# Mutating a minibinder against dihydrolipoyl dehydrogenase

Dihydrolipoyl dehydrogenase is a flavoenzyme that reoxidizes lipoyl groups, and the target here was a portion of a bacterial version. The site spanned several strands and their neighboring loops and helices, mixing nonpolar patches with charged side chains.

Target sequence: MGLTEAQAQEKGLEVQVGKFPFTALGKAQVLAETAGFVKIVGDGKSGQILGVHIIGPRATDLIAVGGLAVELKASMEQLAETIFAHPTISEAVKEAAEDFLGRAIHLPQRKG

Starting binder: MSEAEADRQHRLAESYVKRGEPARAIAVLERILAEVTDPIYRENAEMVLRNVRRGRPMYEPPN

Predicted structure:
Amino acid sequence: MGLTEAQAQEKGLEVQVGKFPFTALGKAQVLAETAGFVKIVGDGKSGQILGVHIIGPRATDLIAVGGLAVELKASMEQLAETIFAHPTISEAVKEAAEDFLGRAIHLPQRKG
Amino acid sequence: MSEAEADRQHRLAESYVKRGEPARAIAVLERILAEVTDPIYRENAEMVLRNVRRGRPMYEPPN
Repeated sequence: MGLTEAQAQEKGLEVQVGKFPFTALGKAQVLAETAGFVKIVGDGKSGQILGVHIIGPRATDLIAVGGLAVELKASMEQLAETIFAHPTISEAVKEAAEDFLGRAIHLPQRKG
Repeated sequence: MSEAEADRQHRLAESYVKRGEPARAIAVLERILAEVTDPIYRENAEMVLRNVRRGRPMYEPPN
């Protein structure tokens, strides 16, 4: 839903990305073996959500949150502060926003 | 491979699976795994590749 990373780059925007895999939601649970991840594309300067992309099971059910966030021009901070039902795959959307903000707890450290 | 290109290639693999062309999907997923460095992309490609090779839905856990 919304702009892909490539589309945002084509517009000359300063693109930043947050990602979160479903395997990180439930290490000891069935989710640890579920393929898929959430990728959120945002404006690196403003933190505005430009696109939400979900790969995995139930993507159709989950994309509604992303679509609304894009339509309302919500910020990554607003999405990260939103309470999601726990434990659900929908928490991956919140965690991807946290990754964008540099606040991901359950992901490996990444160096460029 | 950039993450933007990996996204395009993953969508291509999904399309091949939907069209009943899993061998082509496997080739695309193998290329993603060979060329992308991000660990989330690599883990996802490995899991999806395993599922497609077994004739299972792309994203369901293994039995």

The 63-residue binder met the site with its first and third helices, the loop before the third, and its tail. All structures and binding effects were computed rather than measured, so they may be mistaken. Each mutant was made from the current lead, initially the starting binder, and compared with it.

1. Glu3→Arg + Tyr59→Leu was predicted to impair binding. No reliable pose emerged, so the new contacts were unknown. Glu3, in the first helix, had formed a salt bridge with target Lys19, which arginine would tend to repel. Tyr59, in the tail, had rested on target Ala35, Ile55, Gly56 and Pro57. Either substitution could have been responsible.

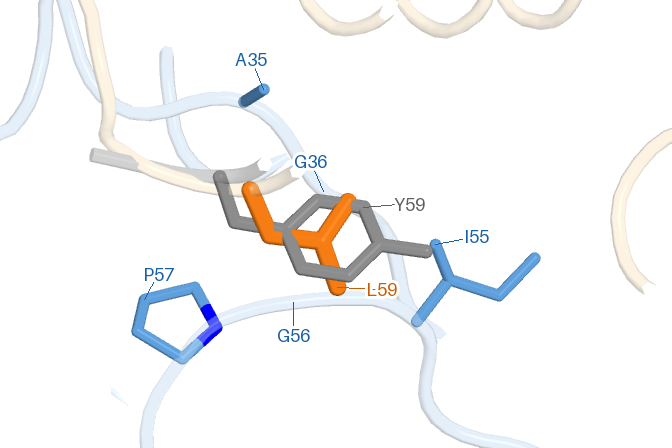
Tyr59→Leu, overlaid on the earlier pose near target Ala35, Ile55 and Pro57, with the old side chain gray, the new one orange and target residues blue. Throughout, dashed lines are the polar contacts of just the one model drawn; the discussion ignores those that don't recur across predictions.

2. With Glu43→Ile + Tyr59→Leu, computed binding stayed about level, and the lead stood. Isoleucine, in the third helix, gave up Glu43's hydrogen bond to target Thr23. Leu59 still covered target Ala35, Ile55 and Gly56, while binder Asp38 gained a salt bridge to target Arg110. Leucine's tolerance here suggested that Arg3 had been the first mutant's problem.

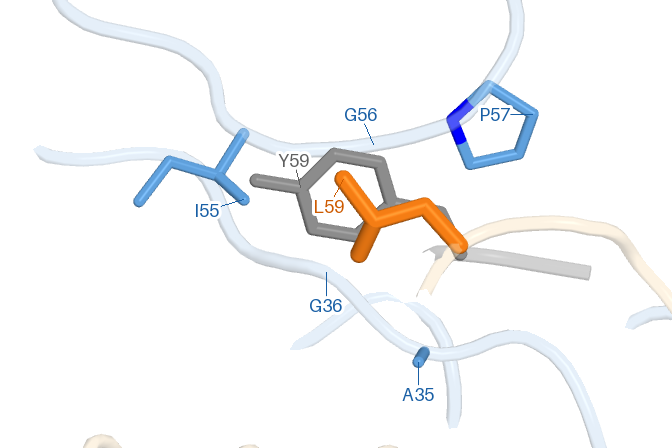
Tyr59→Leu beside target Ala35, Ile55, Gly56 and Pro57.

3. Ala4→Val + Asn44→Tyr was expected to be a weaker binder. It could not be placed with confidence. Ala4 had only grazed target Ala6, but Asn44, in the third helix, had hydrogen-bonded to the backbone of target Gly36 and leaned on Phe37. A bulky ring may have fitted poorly so near the target's main chain.

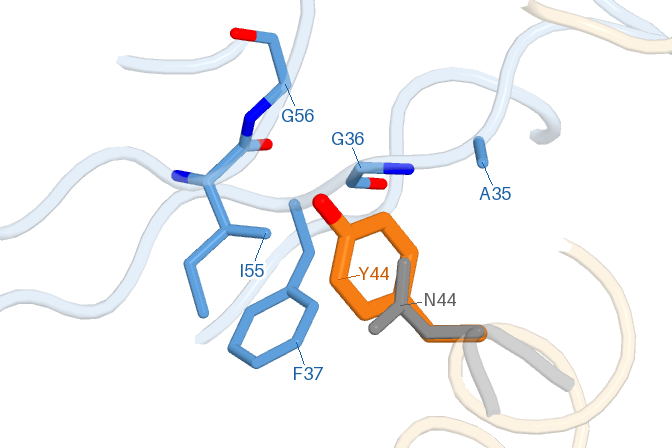
Asn44→Tyr, overlaid on the earlier pose near target Gly36 and Phe37.

4. Ala4→Asp + Glu43→Gln raised predicted affinity sharply and became the current lead. Where alanine had offered little, Asp4 hydrogen-bonded to the backbone of target Glu5 and Ala6 and formed a salt bridge with Lys39. A short carboxylate suits exposed backbone NH groups near a helix start, which plausibly outweighed the nearby negative charge of Glu5. Gln43 kept the bond to target Thr23. The contacts pointed to Asp4, though it was not tested alone.

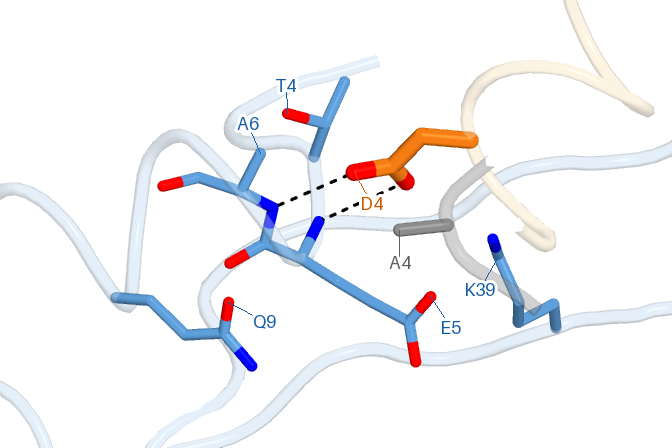
Ala4→Asp beside target Glu5, Ala6 and Lys39.

5. Glu3→Asp + Pro39→Leu made little difference by the score and was not kept. The shorter acid still paired with target Lys19 and still lay near Glu5. Pro39, at the start of the third helix, had brushed target Gln109 and Arg110, whereas leucine found no lasting partner. Binder Gln43 lost its bond to target Thr23.

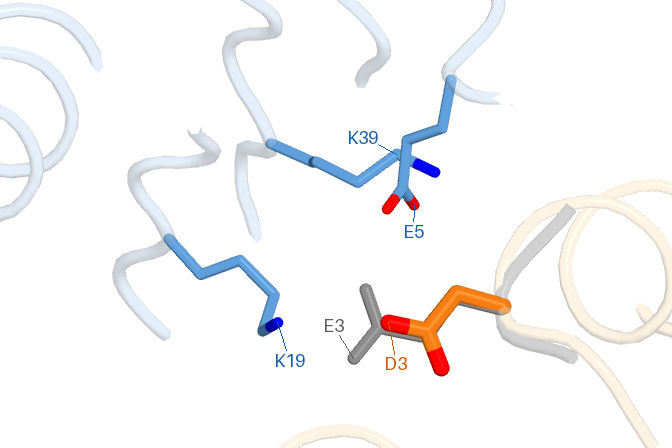
Glu3→Asp with target Glu5, Lys19 and Lys39.

6. Computed binding went down steeply for Ile40→Asp + Pro61→Leu. The model found no dependable pose. Ile40, in the third helix, had nestled against target Lys19, Pro21 and Phe37, while Pro61 in the tail had only skimmed target Glu33 and Thr34. Pressing a charge onto a largely nonpolar patch was the likelier cause.

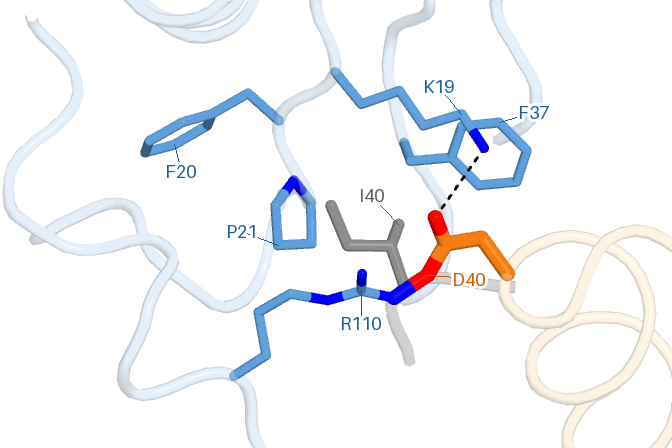
Ile40→Asp near target Lys19, Pro21 and Phe37.

7. Asp38→His + Val48→His was far inferior by the score. Its placement was uncertain. Asp38, in the loop before the third helix, had formed salt bridges with target Lys19 and Arg110, which a mostly neutral histidine could not replace. Val48 had made slight contact with target Ala35, and a larger polar ring there might also have disturbed the binder's own packing.

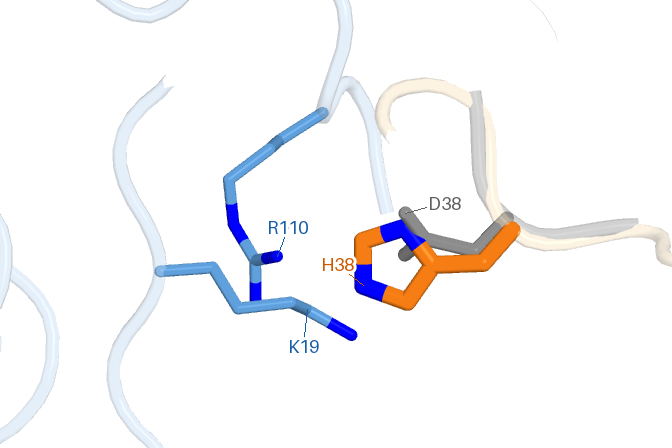
Asp38→His, overlaid on the earlier pose near target Lys19 and Arg110.

8. Ile40→Asp + Tyr59→Thr was predicted to impair binding severely. Again Asp40 came with no trustworthy pose, adding to the suspicion that the patch at target Pro21 and Phe37 needed a nonpolar partner. Threonine may have contributed too, being small for the surface that Tyr59 had covered from target Ala35 across to Ile55 and Pro57.

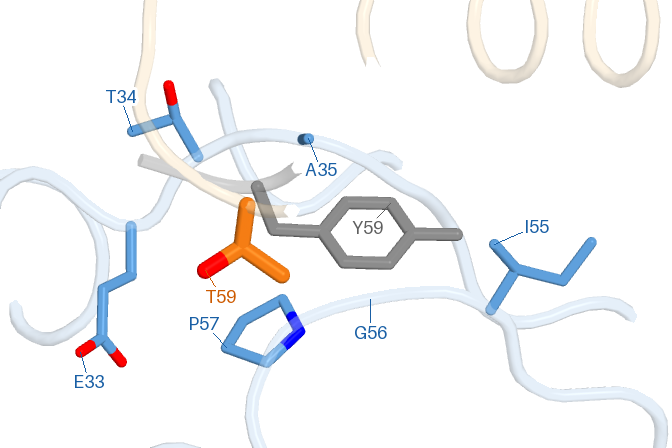
Tyr59→Thr near target Ala35, Ile55, Gly56 and Pro57.

9. For Asp7→Asn + Asn44→Phe, predicted affinity fell a long way. No convincing complex formed in the model. Neutralizing Asp7, in the first helix, removed the charge that had paired with target Lys39, and phenylalanine's side chain could not hydrogen-bond to target Gly36 as Asn44 had. Their shares of the loss could not be separated.

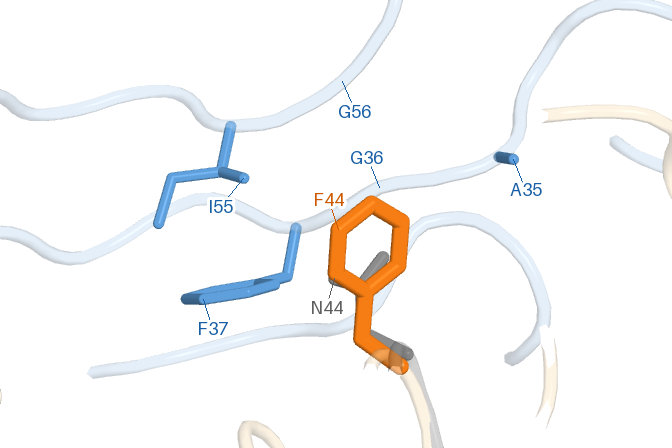
Asn44→Phe near target Ala35, Gly36 and Phe37.

10. Glu3→Asp + Lys18→Arg was expected to be a stronger binder and took over as the current lead. Asp3 preserved the salt bridge to target Lys19, and neither residue at position 18, in the first helix, held on to the target. Binder Tyr41 even lost its hydrogen bond to target Lys39. The contacts did not explain the gain.

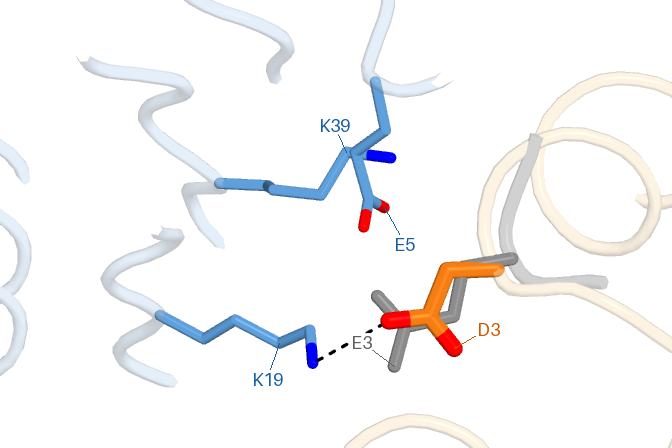
Glu3→Asp among target Glu5, Lys19 and Lys39.

11. Pro39→Phe + Glu60→Gln lowered computed binding. Position 39 had no consistent target contact before or after, and tail residue 60 lost a faint one with target Thr34. Binder Met47 gained contact with target Glu33, while Gln43 let go of Thr23. These small shifts offered no clear explanation.

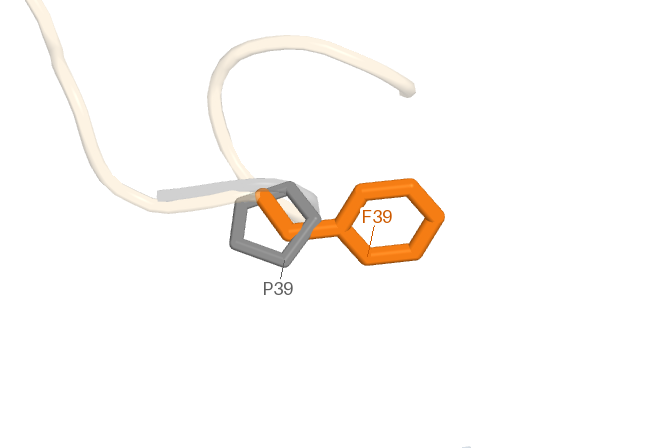
Pro39→Phe, with no target residue close enough to be drawn.

12. Predicted affinity fell with Tyr41→Gln + Glu60→Asp. Tyr41, in the third helix, had lain against both target Lys19 and Phe37, but glutamine reached only Phe37. Asp60 stayed peripheral. Binder Asp3 gained a salt bridge to target Lys39, and Arg11 traded a backbone hydrogen bond to target Ile54 for contact with Ile55. Losing the ring's broad surface was a plausible cause.

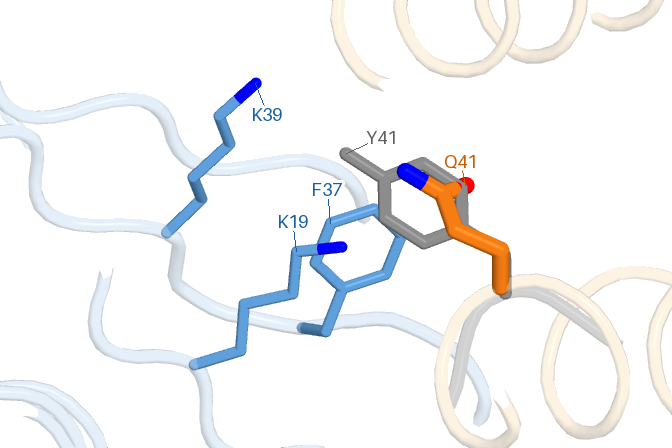
Tyr41→Gln beside target Lys19, Phe37 and Lys39.

13. His10→Asn + Met58→Pro was predicted to improve binding and became the current lead. Asn10, in the first helix, touched target Ile55 more lightly than histidine had, and Pro58 just reached target Ala35, where methionine had made no regular contact. Binder Tyr59 shifted from target Pro57 to Gly36, Pro61 settled on Pro57, and Met47 gained Glu33, though Gln43 lost its bond to Thr23. Proline may have stiffened the tail usefully, but neither substitution was isolated.

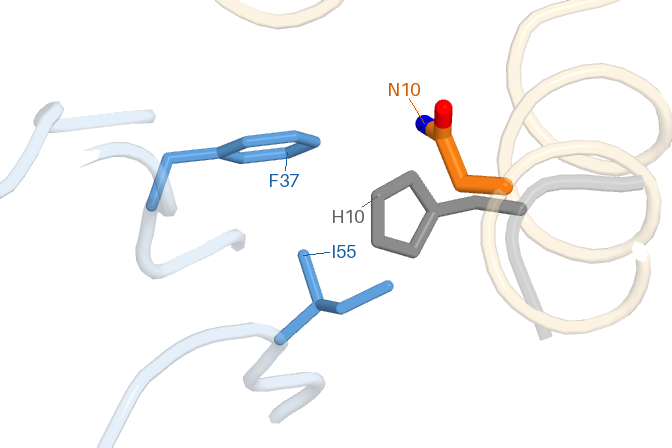
His10→Asn near target Phe37 and Ile55.

14. Asp4→Ala + Asn44→Ile was expected to be a much weaker binder. It yielded no reliable pose. Alanine lacked the carboxylate that had engaged the target's Glu5 and Ala6 backbone and Lys39, and isoleucine lacked the amide that had bonded to target Gly36. Because the starting binder had docked with Ala4, Ile44 probably shared the blame.

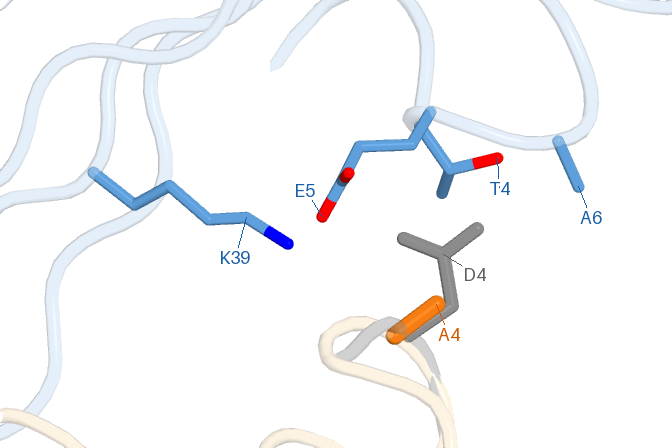
Asp4→Ala, overlaid on the earlier pose near target Glu5, Ala6 and Lys39.

15. Computed binding dropped heavily with Asp4→Asn + Arg11→Met. Asn4 still sat against target Glu5 and Ala6 and hydrogen-bonded to Gln9, but the backbone bonds and the Lys39 salt bridge were gone. Met11, in the first helix, lost arginine's light contact with target His53, Ile54 and Ile55. Restored hydrogen bonds from binder Tyr41 and Gln43 did not compensate. Since asparagine closely matches aspartate in shape, the charge seemed to matter.

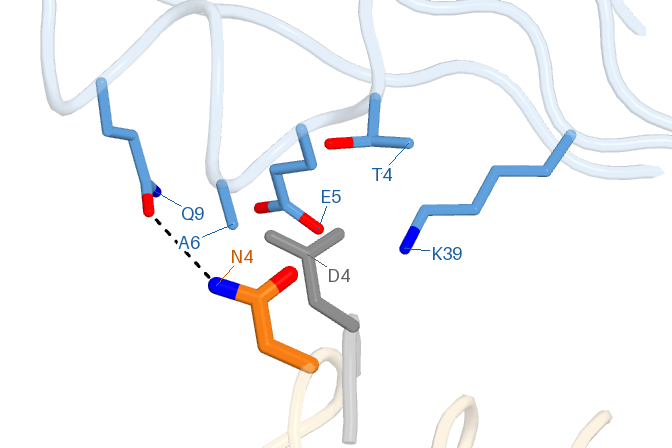
Asp4→Asn with target Glu5, Ala6, Gln9 and Lys39.

16. Asp4→Ile + Pro58→Val scored as greatly inferior. Its pose was unresolved. Isoleucine could supply neither Asp4's hydrogen bonds nor its salt bridge to target Lys39, in keeping with the other replacements of that aspartate. Valine also removed proline's restraint on the tail near target Ala35.

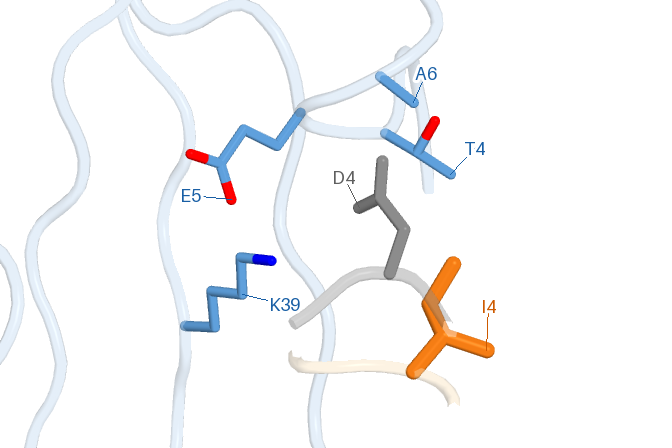
Asp4→Ile near target Glu5, Ala6 and Lys39.

The best design was mutant 13, carrying Glu3→Asp + Ala4→Asp + His10→Asn + Lys18→Arg + Glu43→Gln + Met58→Pro. Its interface was modelled with confidence, and its predicted binding was far better than at the start.

Final binder: MSDDEADRQNRLAESYVRRGEPARAIAVLERILAEVTDPIYRQNAEMVLRNVRRGRPPYEPPN

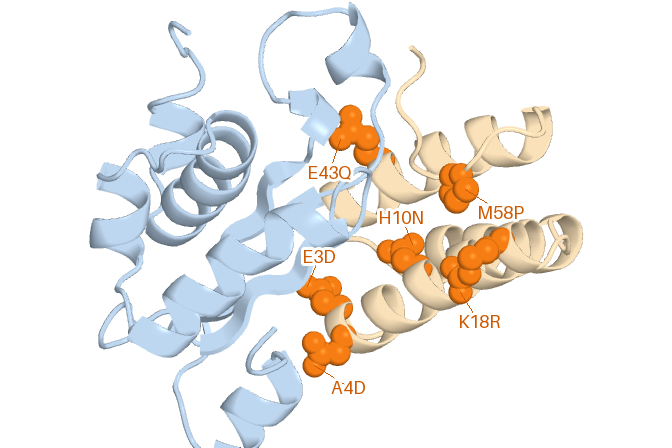
The final complex, with the target pale blue, the binder pale orange and side chains that differ from the start as orange spheres.

Because substitutions came in pairs, the lessons about single positions were inferences. The predictions favored acids facing the target's lysines: binder positions 3 and 38 toward Lys19, and 4 and 7 toward Lys39. Aspartate at 4 had the strongest support, and it also engaged the backbone of target Glu5 and Ala6.

Around target Phe37, they favored nonpolar Ile40, aromatic Tyr41, and a small polar Asn44 able to bond to the Gly36 backbone. Binder Met47, never varied, covered target Thr23 and Glu33 through Ala35. In the tail, position 59 suited a sizeable hydrophobic side chain over target Ala35 and Ile55, with tyrosine retained and leucine apparently tolerated, and the best design had proline at 58. The hydrogen bond from position 43 appeared dispensable.

The changes to avoid, by these predictions, were neutralizing or reversing the interface acids, putting a charge at 40, swapping the ring at 41 for a smaller polar group, and placing an aromatic or branched hydrophobic side chain at 44.